Target, molybdopterin-dependent oxidoreductase: MDRERIEREYLCASGERWGGVWRGVPVAAVLEEVAIGEDGGATHLRVAAAGDYAVCVPVATAMEAHLAVERDGDVLPSERGPRFLARVDAGKTVKAVRELELLRLDPSEDPQDYENLGY

Starting antibody Fv, numbered sequentially along each chain: VH: EVQLVQSGAEVKKPGESLKISCKGSGYSLSSRWIGWVRQMPGKGLEWMGIINAKISFLRYSPSFQGQVTISADKSITTAYLQWSSLKASDTAMYYCARLEKGYGKSKDHWGQGTLVTVSS VL: DIVMTQTPLSSPVTLGQPASISCRSSQSVDVNDDIDLLYWLQQRPGQPPRLLIYEASNRASGVPDRFSGSGAGTDFTLKISRVEAEDVGVYYCMQVFYSPYTFGGGTKVEIK

The two are predicted to dock like this:
């Protein structure tokens, strides 16, 4: 897949701003190679790191996201890349992504039940 | 109030099987993650593994892989810890626990513990 | 595996005096350059553990403000500003960044 240039900046909970010029593959392009079946209709994307840390975002958010492999001209090392970049809070910009999983959640379900936060 | 209620204490002999349980009760639970923690007599805490049956997620600590089975029922309100053949070294307190959410707000729930005694 | 090293092993403290517990991880537990997945637990005698501090520095619901966590990267500290009798117990750090999740060896806080 071809990489795209992304300019993205985040505001951390601490008030610190960070970001850069990224290069990565669109998540939408990755998901187009996996059928989003009309009978299954995915609602969310679960994004999981090498350390089993995982976030769960709406599919509309995922379709605008990237898996970045470069930052400011430098290739991300394996402990940092690929990085999930989306229109989300900084805490959901997951480093070292290893898995993407499409989910169909019922309206009564909480997306946070699909995130792995410990224990 | 949300509670995790574990099955009662067990006294077993080496070679016997055992399945202990951890059931959520009280208000409706918002998370389906259940972890298991071992504490051997007079020792610290050891993470054994974690399950979320809703999304088919199961991970074991390498120290416990192949030694125990972690499972949950379809309702995902009850998790289980199971041995096919107990050893004296399995004598310990076993806790189930869950952590509700991260990202600036977290709260945990622990079962009361299940003491398993395996006498040789 | 990520090794969590706690010091001291035992911390006898006079009532009303501070206590400080150190935890060092063998590698960074940072998930996104902002959040450290480092937790502090308290286990009072005869009780299950309970969460005190999540993500290095945030008090869990119902935890008194005499408990505070600090640190980043690989070095973390739990402080009790004025130890009370109910604070007797064993304190554990725990990383929940990378499986297997691991605890420190524990620090026993007791009254002199």
């Amino acid at each position: 897949m071809d990489r795209e240039r992304i300019e993205r900046e985040y505001l951390c909970a601490s008030g610190e701003r960070w970001g850069g010029v990224w290069r990565g593959v669109p998540v939408a392009a990755v998901l187009e190679e996996v059928a989003i079946g009309e009978d299954g209709g995915a609602t969310h994307l679960r994004v999981a790191a090498a350390g089993d840390y995982a976030v769960c975002v709406p599919v509309a958010t995922a379709m605008e996201a990237h898996l970045a492999v470069e930052r400011d001209g430098d290739v991300l090392p394996s402990e940092r890349g690929p990085r999930f970049l989306a229109r989300v809070d900084a805490g959901k910009t997951v480093k070292a992504v290893r898995e993407l999983e499409l989910l169909r959640l019922d309206p009564s379900e909480d997306p946070q039940d699909y995130e792995n936060l410990g224990y | 109030e949300v509670q995790l209620v574990q099955s009662g204490a067990e006294v077993k002999k080496p070679g016997e099987s055992l399945k202990i349980s951890c059931k959520g009760s009280g208000y409706s639970l918002s998370s389906r993650w259940i972890g298991w923690v071992r504490q051997m007599p007079g020792k610290g805490l050891e993470w054994m593994g974690i399950i979320n049956a809703k999304i088919s997620f199961l991970r074991y600590s390498p120290s416990f892989q192949g030694q125990v089975t972690i499972s949950a029922d379809k309702s995902i309100t009850t998790a289980y810890l199971q041995w096919s053949s107990l050893k004296a070294s399995d004598t310990a307190m076993y806790y189930c626990a869950r952590l509700e959410k991260g990202y600036g707000k977290s709260k945990d729930h622990w079962g009361q513990g299940t003491l398993v005694t395996v006498s040789s | 595996d990520i090794v969590m090293t706690q010091t001291p092993l035992s911390s006898p403290v006079t009532l009303g005096q501070p206590a400080s517990i150190s935890c060092r991880s063998s590698q960074s537990v940072d998930v996104n350059d902002d959040i450290d997945l480092l937790y502090w637990l308290q286990q009072r005698p005869g009780q299950p553990p309970r969460l005190l501090i999540y993500e290095a520095s945030n008090r869990a619901s119902g935890v008194p403000d005499r408990f505070s966590g600090s640190g980043a990267g690989t070095d973390f500290t739990l402080k009790i500003s004025r130890v009370e009798a109910e604070d007797v117990g064993v304190y554990y750090c725990m990383q929940v960044f990378y499986s297997p999740y691991t605890f420190g060896g524990g620090t026993k806080v007791e009254i002199k």

All structures and effects on binding are computed, not measured.

## Candidate 1

VH p.Phe57His, VH p.Lys101Ala and VL p.Asp33Ala: a worse predicted binder than the starting design, which remains the reference. The alanines remove side chains that engage the target: VH Lys101 in CDR-H3 lies against Gln112 and Leu117, and VL Asp33 in CDR-L1 forms salt bridges with Arg80 and Arg83. Either loss may matter, but the candidate cannot be placed reliably on the target.

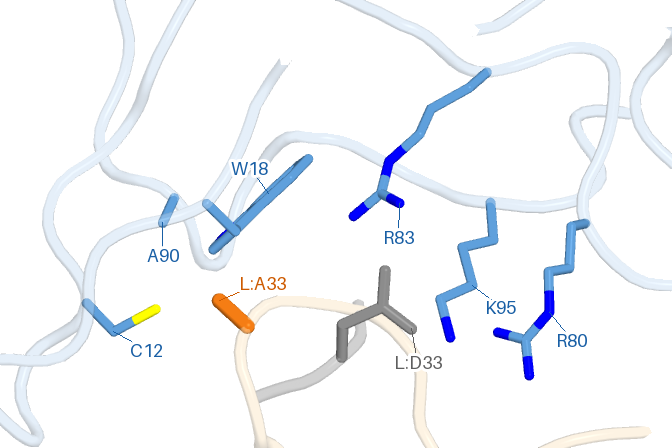
VL p.Asp33Ala, with the old side chain gray, the new one orange and target residues, including Trp18, Arg80 and Arg83, blue. Only one of the repeated predictions is pictured each time, with dashes for its possible hydrogen bonds; the text goes by what most predictions agree on, which may be fewer bonds.

## Candidate 2

VH p.Ser31Asn, p.Lys101Arg and p.Asp108Phe bring a large predicted loss in complex formation. In the reference, VH Asp108 in CDR-H3 hydrogen-bonds to target Tyr119, which a phenylalanine side chain cannot do. This is a plausible cause, although no dependable structure emerges and the other changes may contribute.

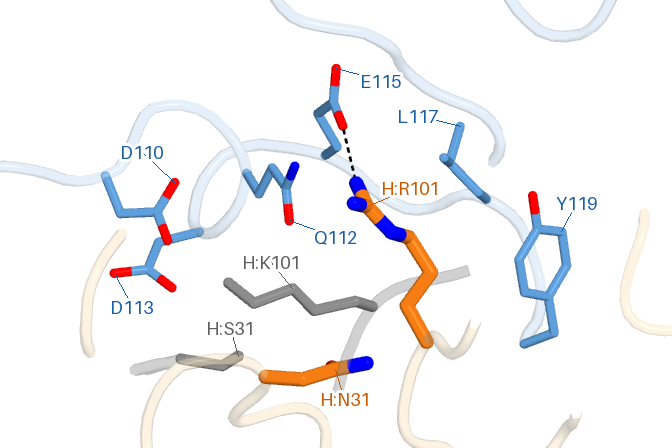
VH p.Lys101Arg and p.Ser31Asn with target Asp110, Gln112, Asp113 and Leu117.

## Candidate 3

With VH p.Leu29Ser, VL p.Val29Leu and VL p.Val96Thr, the binder's modelled hold on the target is stronger. VH Ser29 in CDR-H1 grazes target Asp110, and neighbouring VH Ser30 gains a hydrogen bond to that residue's backbone, suggesting a loop adjustment. VL position 96 trades packing against target Gly118 for marginal contact with Asp52, while VL position 29 has no persistent contact before or after. No change can be credited alone, and all three enter the reference.

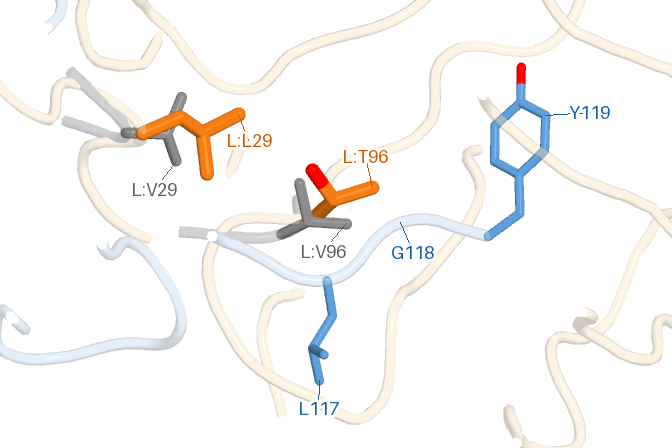
VL p.Val96Thr and p.Val29Leu with target Leu117, Gly118 and Tyr119.

## Candidate 4

VH p.Phe57Leu, VL p.Asn32Ser and VL p.Phe97Arg leave the Fv a stronger predicted binder. VL Ser32 in CDR-L1 keeps the asparagine's hydrogen bond to the target backbone at Gly91 and adds Ala90 and Thr93, though a bond to Arg83 disappears. A short hydroxyl side chain may fit this stretch more closely. VH position 57 loses contact with target Leu117, and VL Arg97 retains the main-chain bond to target Asp52. The changes pass into the reference together, their contributions unresolved.

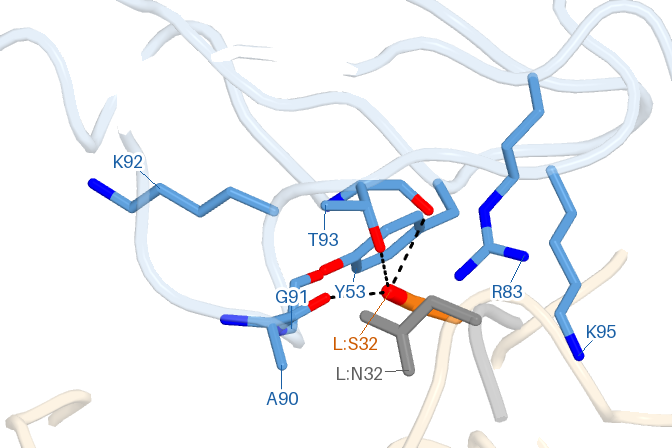
VL p.Asn32Ser with target Arg83, Ala90, Gly91 and Thr93.

## Candidate 5

VL p.Val31Trp, p.Ser32Leu and p.Tyr98Arg: a far worse predicted binder. In the reference, VL Val31 rests against target Tyr53 and VL Tyr98 against target Gly51. Bulkier CDR-L1 residues may crowd the site, and leucine lacks the serine's hydroxyl, but the modelled complex is too uncertain to confirm either explanation.

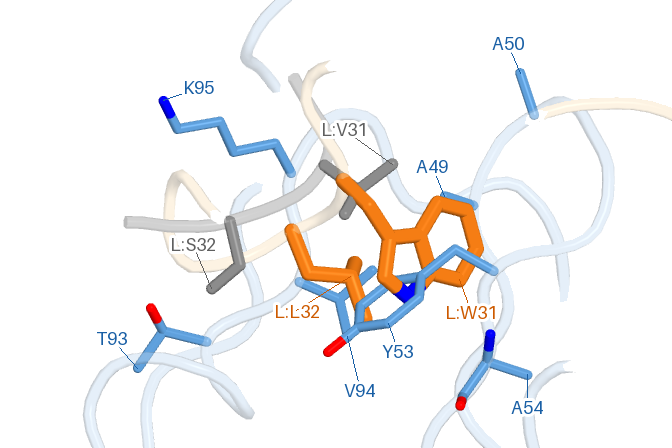
VL p.Ser32Leu and p.Val31Trp laid onto the reference pose, with target Tyr53, Thr93 and Lys95.

## Candidate 6

For VH p.Ser29Phe, VH p.Leu99Arg and VL p.Ser32Thr, the computed consequence for complex formation is a large loss. VL Thr32 still meets target Gly91 but loses the serine's hydrogen bonds to the target backbone, perhaps because its extra methyl group displaces the hydroxyl. VH Phe29 finds no stable partner, and VH Arg99 stays against target Tyr119. The cause is not isolated.

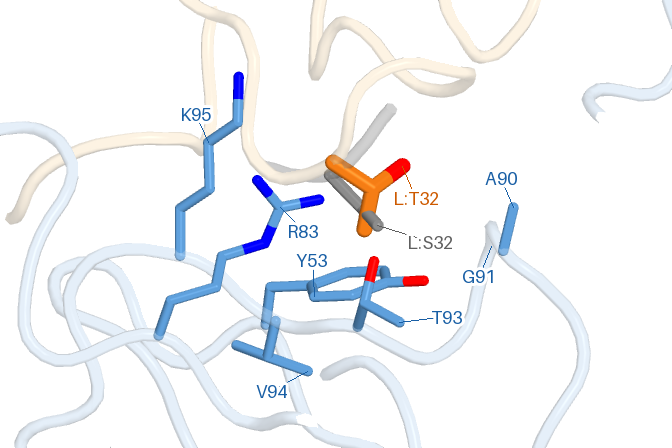
VL p.Ser32Thr with target Ala90, Gly91 and Thr93.

## Candidate 7

In the VH p.Ser31Gly variant, the predicted hold on the target is essentially unchanged. Glycine removes a hydrogen bond from CDR-H1 to target Asp113, so that bond appears dispensable. The reference keeps serine.

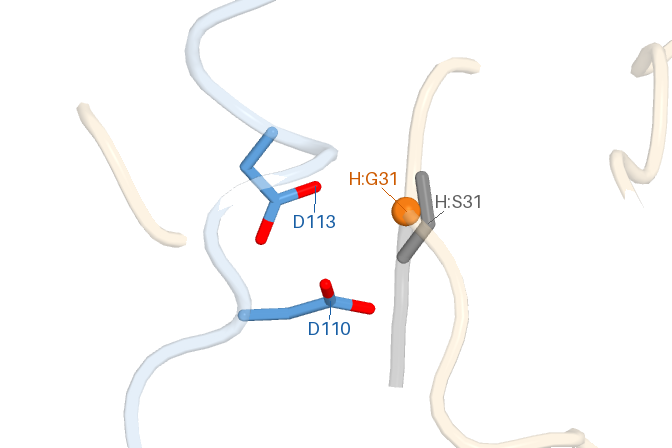
VH p.Ser31Gly with target Asp110 and Asp113.

## Candidate 8

VH p.Ser31Asn, VH p.Tyr103Asp and VL p.Val31Leu leave a much weaker predicted binder. Aspartate removes the CDR-H3 tyrosine that lies against and hydrogen-bonds to target Lys92, while leucine alters the side chain facing target Tyr53. Without a trustworthy pose, the new contacts are unknown.

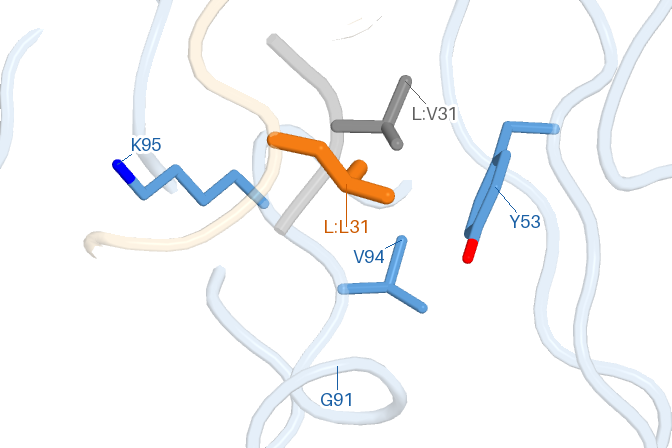
VL p.Val31Leu with target Tyr53, Gly91, Val94 and Lys95.

## Candidate 9

VL p.Tyr98His: a worse binder by prediction. The smaller CDR-L3 ring still covers target Gly51, and its neighbours gain hydrogen bonds, but VL Ser32 loses its bonds to target Ala90 and Thr93. Tyrosine may therefore help seat the VL loops as a whole.

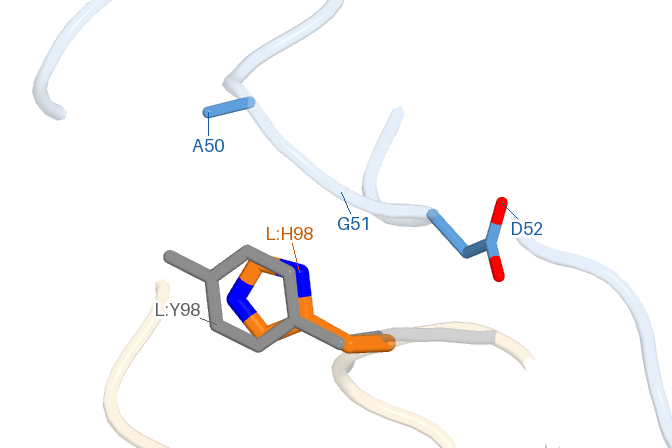
VL p.Tyr98His with target Ala50, Gly51 and Asp52.

## Candidate 10

VH p.Trp33Pro, p.Leu99His and p.Glu100Asp make no appreciable difference to predicted complex formation. VH Pro33 only brushes target Leu117, against which the tryptophan packs. VH His99 keeps the leucine's contact with target Tyr119 but not Gly118, and VH position 100 remains without a steady partner. The large CDR-H1 ring seems unnecessary in this combination, and the reference stands.

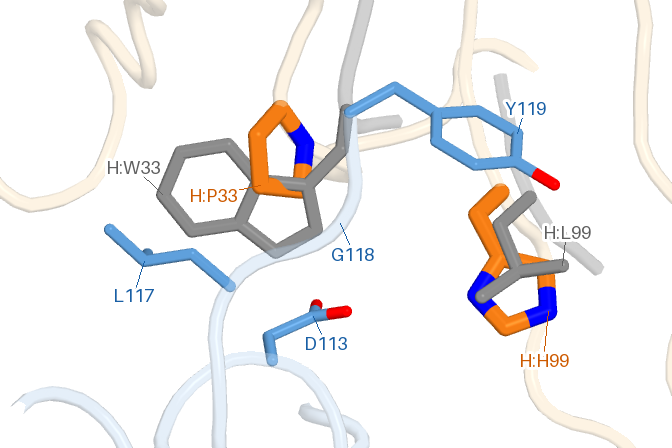
VH p.Leu99His and p.Trp33Pro with target Leu117, Gly118 and Tyr119.

## Candidate 11

With VH p.Trp33Pro and p.Leu99Arg, the computed hold on the target is stronger. VH position 33 gives up its packing against target Leu117, and VH Arg99 contacts target Tyr119 but not Gly118. Nearby, VH Lys101 gains a salt bridge to target Asp110, and VH Trp110 meets target Tyr119. Removing the tryptophan may make room for arginine, whose charge could suit this acidic region. Arginine also appears in the much weaker candidate 6, so its value may depend on context. Both changes join the reference.

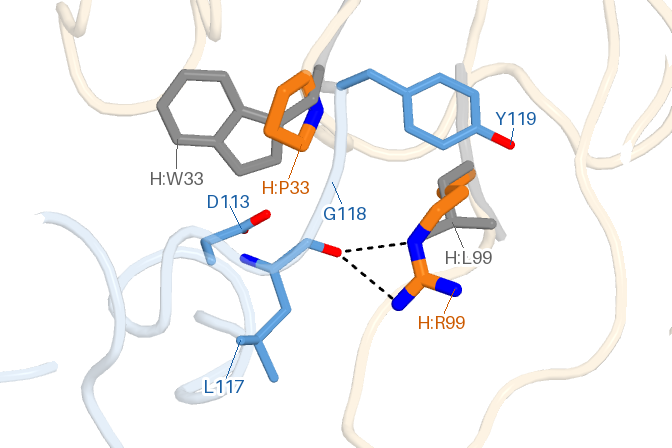
VH p.Leu99Arg and p.Trp33Pro with target Asp113, Leu117 and Tyr119.

## Candidate 12

VL p.Asp33Leu leaves the Fv a stronger predicted binder. In the reference, this aspartate no longer forms its original salt bridges; it hydrogen-bonds to target Trp18 and lies against Trp18 and Ala90. Leucine gives up that bond but extends the packing to target Cys12, suggesting that this largely nonpolar patch prefers a hydrophobic partner. The flanking VL Ser32 and Asp34 gain hydrogen bonds to target Thr93 and the Ala13 backbone, respectively. This candidate becomes the reference.

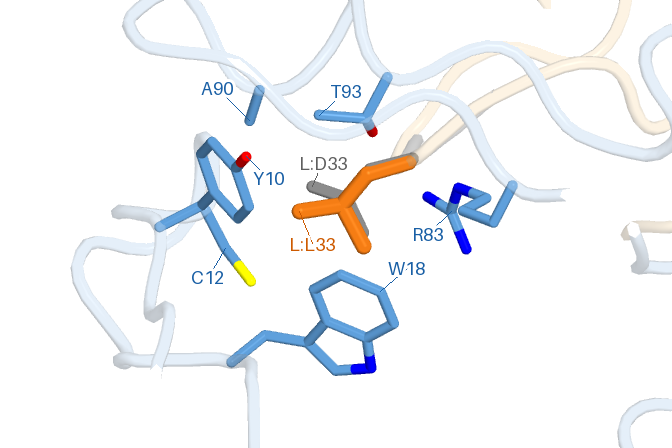
VL p.Asp33Leu with target Cys12, Trp18 and Ala90.

## Candidate 13

VL p.Val31Leu: a far worse predicted binder. Valine sits against target Tyr53 while its main chain hydrogen-bonds to that of target Lys95. No reliable complex is obtained with leucine, whose greater length may disturb this close fit. The same change could account for much of the loss in candidate 8.

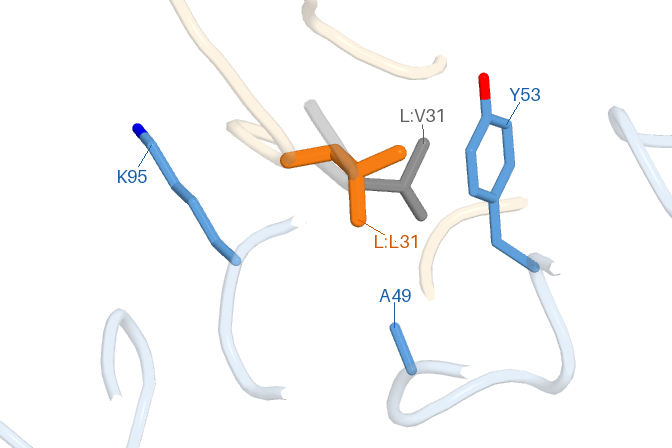
VL p.Val31Leu with target Ala49, Tyr53 and Lys95.

## Candidate 14

VH p.Lys101Tyr and VL p.Leu37Asn bring a large loss in modelled complex formation. Tyrosine reaches target Asn116 and Leu117 but forfeits the lysine's salt bridges with target Asp110 and Asp113. VL Asn37 only skims target Tyr53, where leucine provides nonpolar packing. Lost charge pairing, lost packing or both may be responsible.

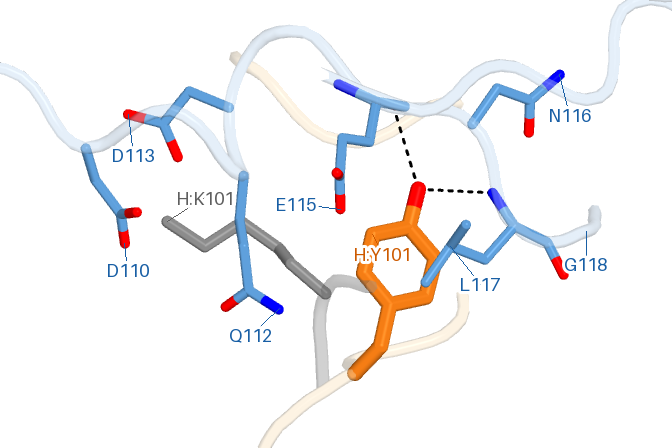
VH p.Lys101Tyr with target Asp110, Asp113, Asn116 and Leu117.

## Candidate 15

In the VL p.Tyr98Ile variant, the binder's hold is expected to be weaker. Tyrosine covers target Ala50 and Gly51, whereas isoleucine makes only glancing contact, and VL Arg97 loses its hydrogen bond to the target Ala50 backbone. Together with the histidine result, this suggests that a broad, flat ring best suits these small residues.

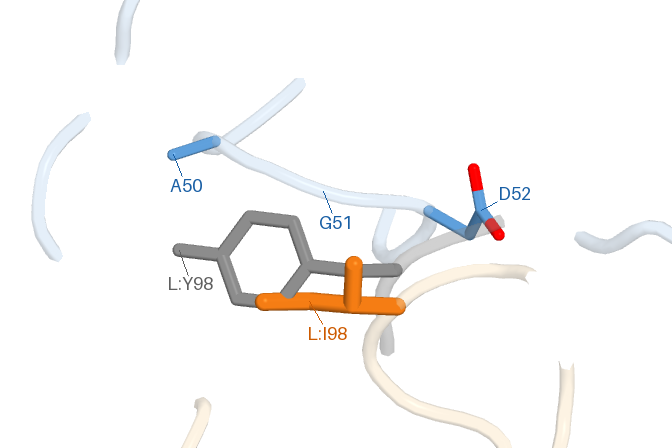
VL p.Tyr98Ile with target Ala50, Gly51 and Asp52.

## Final design and target preferences

Candidate 12 is the best design and is predicted to bind far better than the start. It carries VH p.Leu29Ser, p.Trp33Pro, p.Phe57Leu and p.Leu99Arg, with VL p.Val29Leu, p.Asn32Ser, p.Asp33Leu, p.Val96Thr and p.Phe97Arg.

Final sequence: VH: EVQLVQSGAEVKKPGESLKISCKGSGYSSSSRPIGWVRQMPGKGLEWMGIINAKISLLRYSPSFQGQVTISADKSITTAYLQWSSLKASDTAMYYCARREKGYGKSKDHWGQGTLVTVSS VL: DIVMTQTPLSSPVTLGQPASISCRSSQSLDVSLDIDLLYWLQQRPGQPPRLLIYEASNRASGVPDRFSGSGAGTDFTLKISRVEAEDVGVYYCMQTRYSPYTFGGGTKVEIK

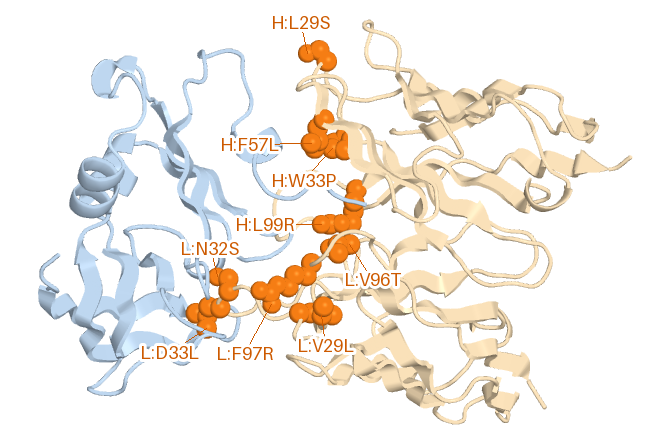
The final complex, with the target pale blue, the binder pale orange and side chains that differ from the start as orange spheres.

The predictions favor a closely fitted CDR-L1: compact VL Val31 against target Tyr53, a small hydroxyl at VL Ser32 for the target backbone at Ala90, Gly91 and Thr93, and hydrophobic VL Leu33 against target Cys12 and Trp18. They also favor the broad ring of VL Tyr98 over target Ala50 and Gly51.

On the less direct evidence of combined changes, they favor positive VH Lys101 beside target Asp110 and Asp113, nonpolar VL Leu37 on target Tyr53, and VH Pro33 paired with VH Arg99. That arginine helps enclose target Tyr119, along with VH Trp47, VH Trp110, VL Tyr101 and the hydrogen-bonding VH Asp108.

The clearest changes to avoid are a larger side chain at VL position 31 and a smaller one at VL position 98. Replacing VL Ser32, VL Leu37, VH Lys101 or VH Asp108 also accompanies weaker predicted binding in every combination tried.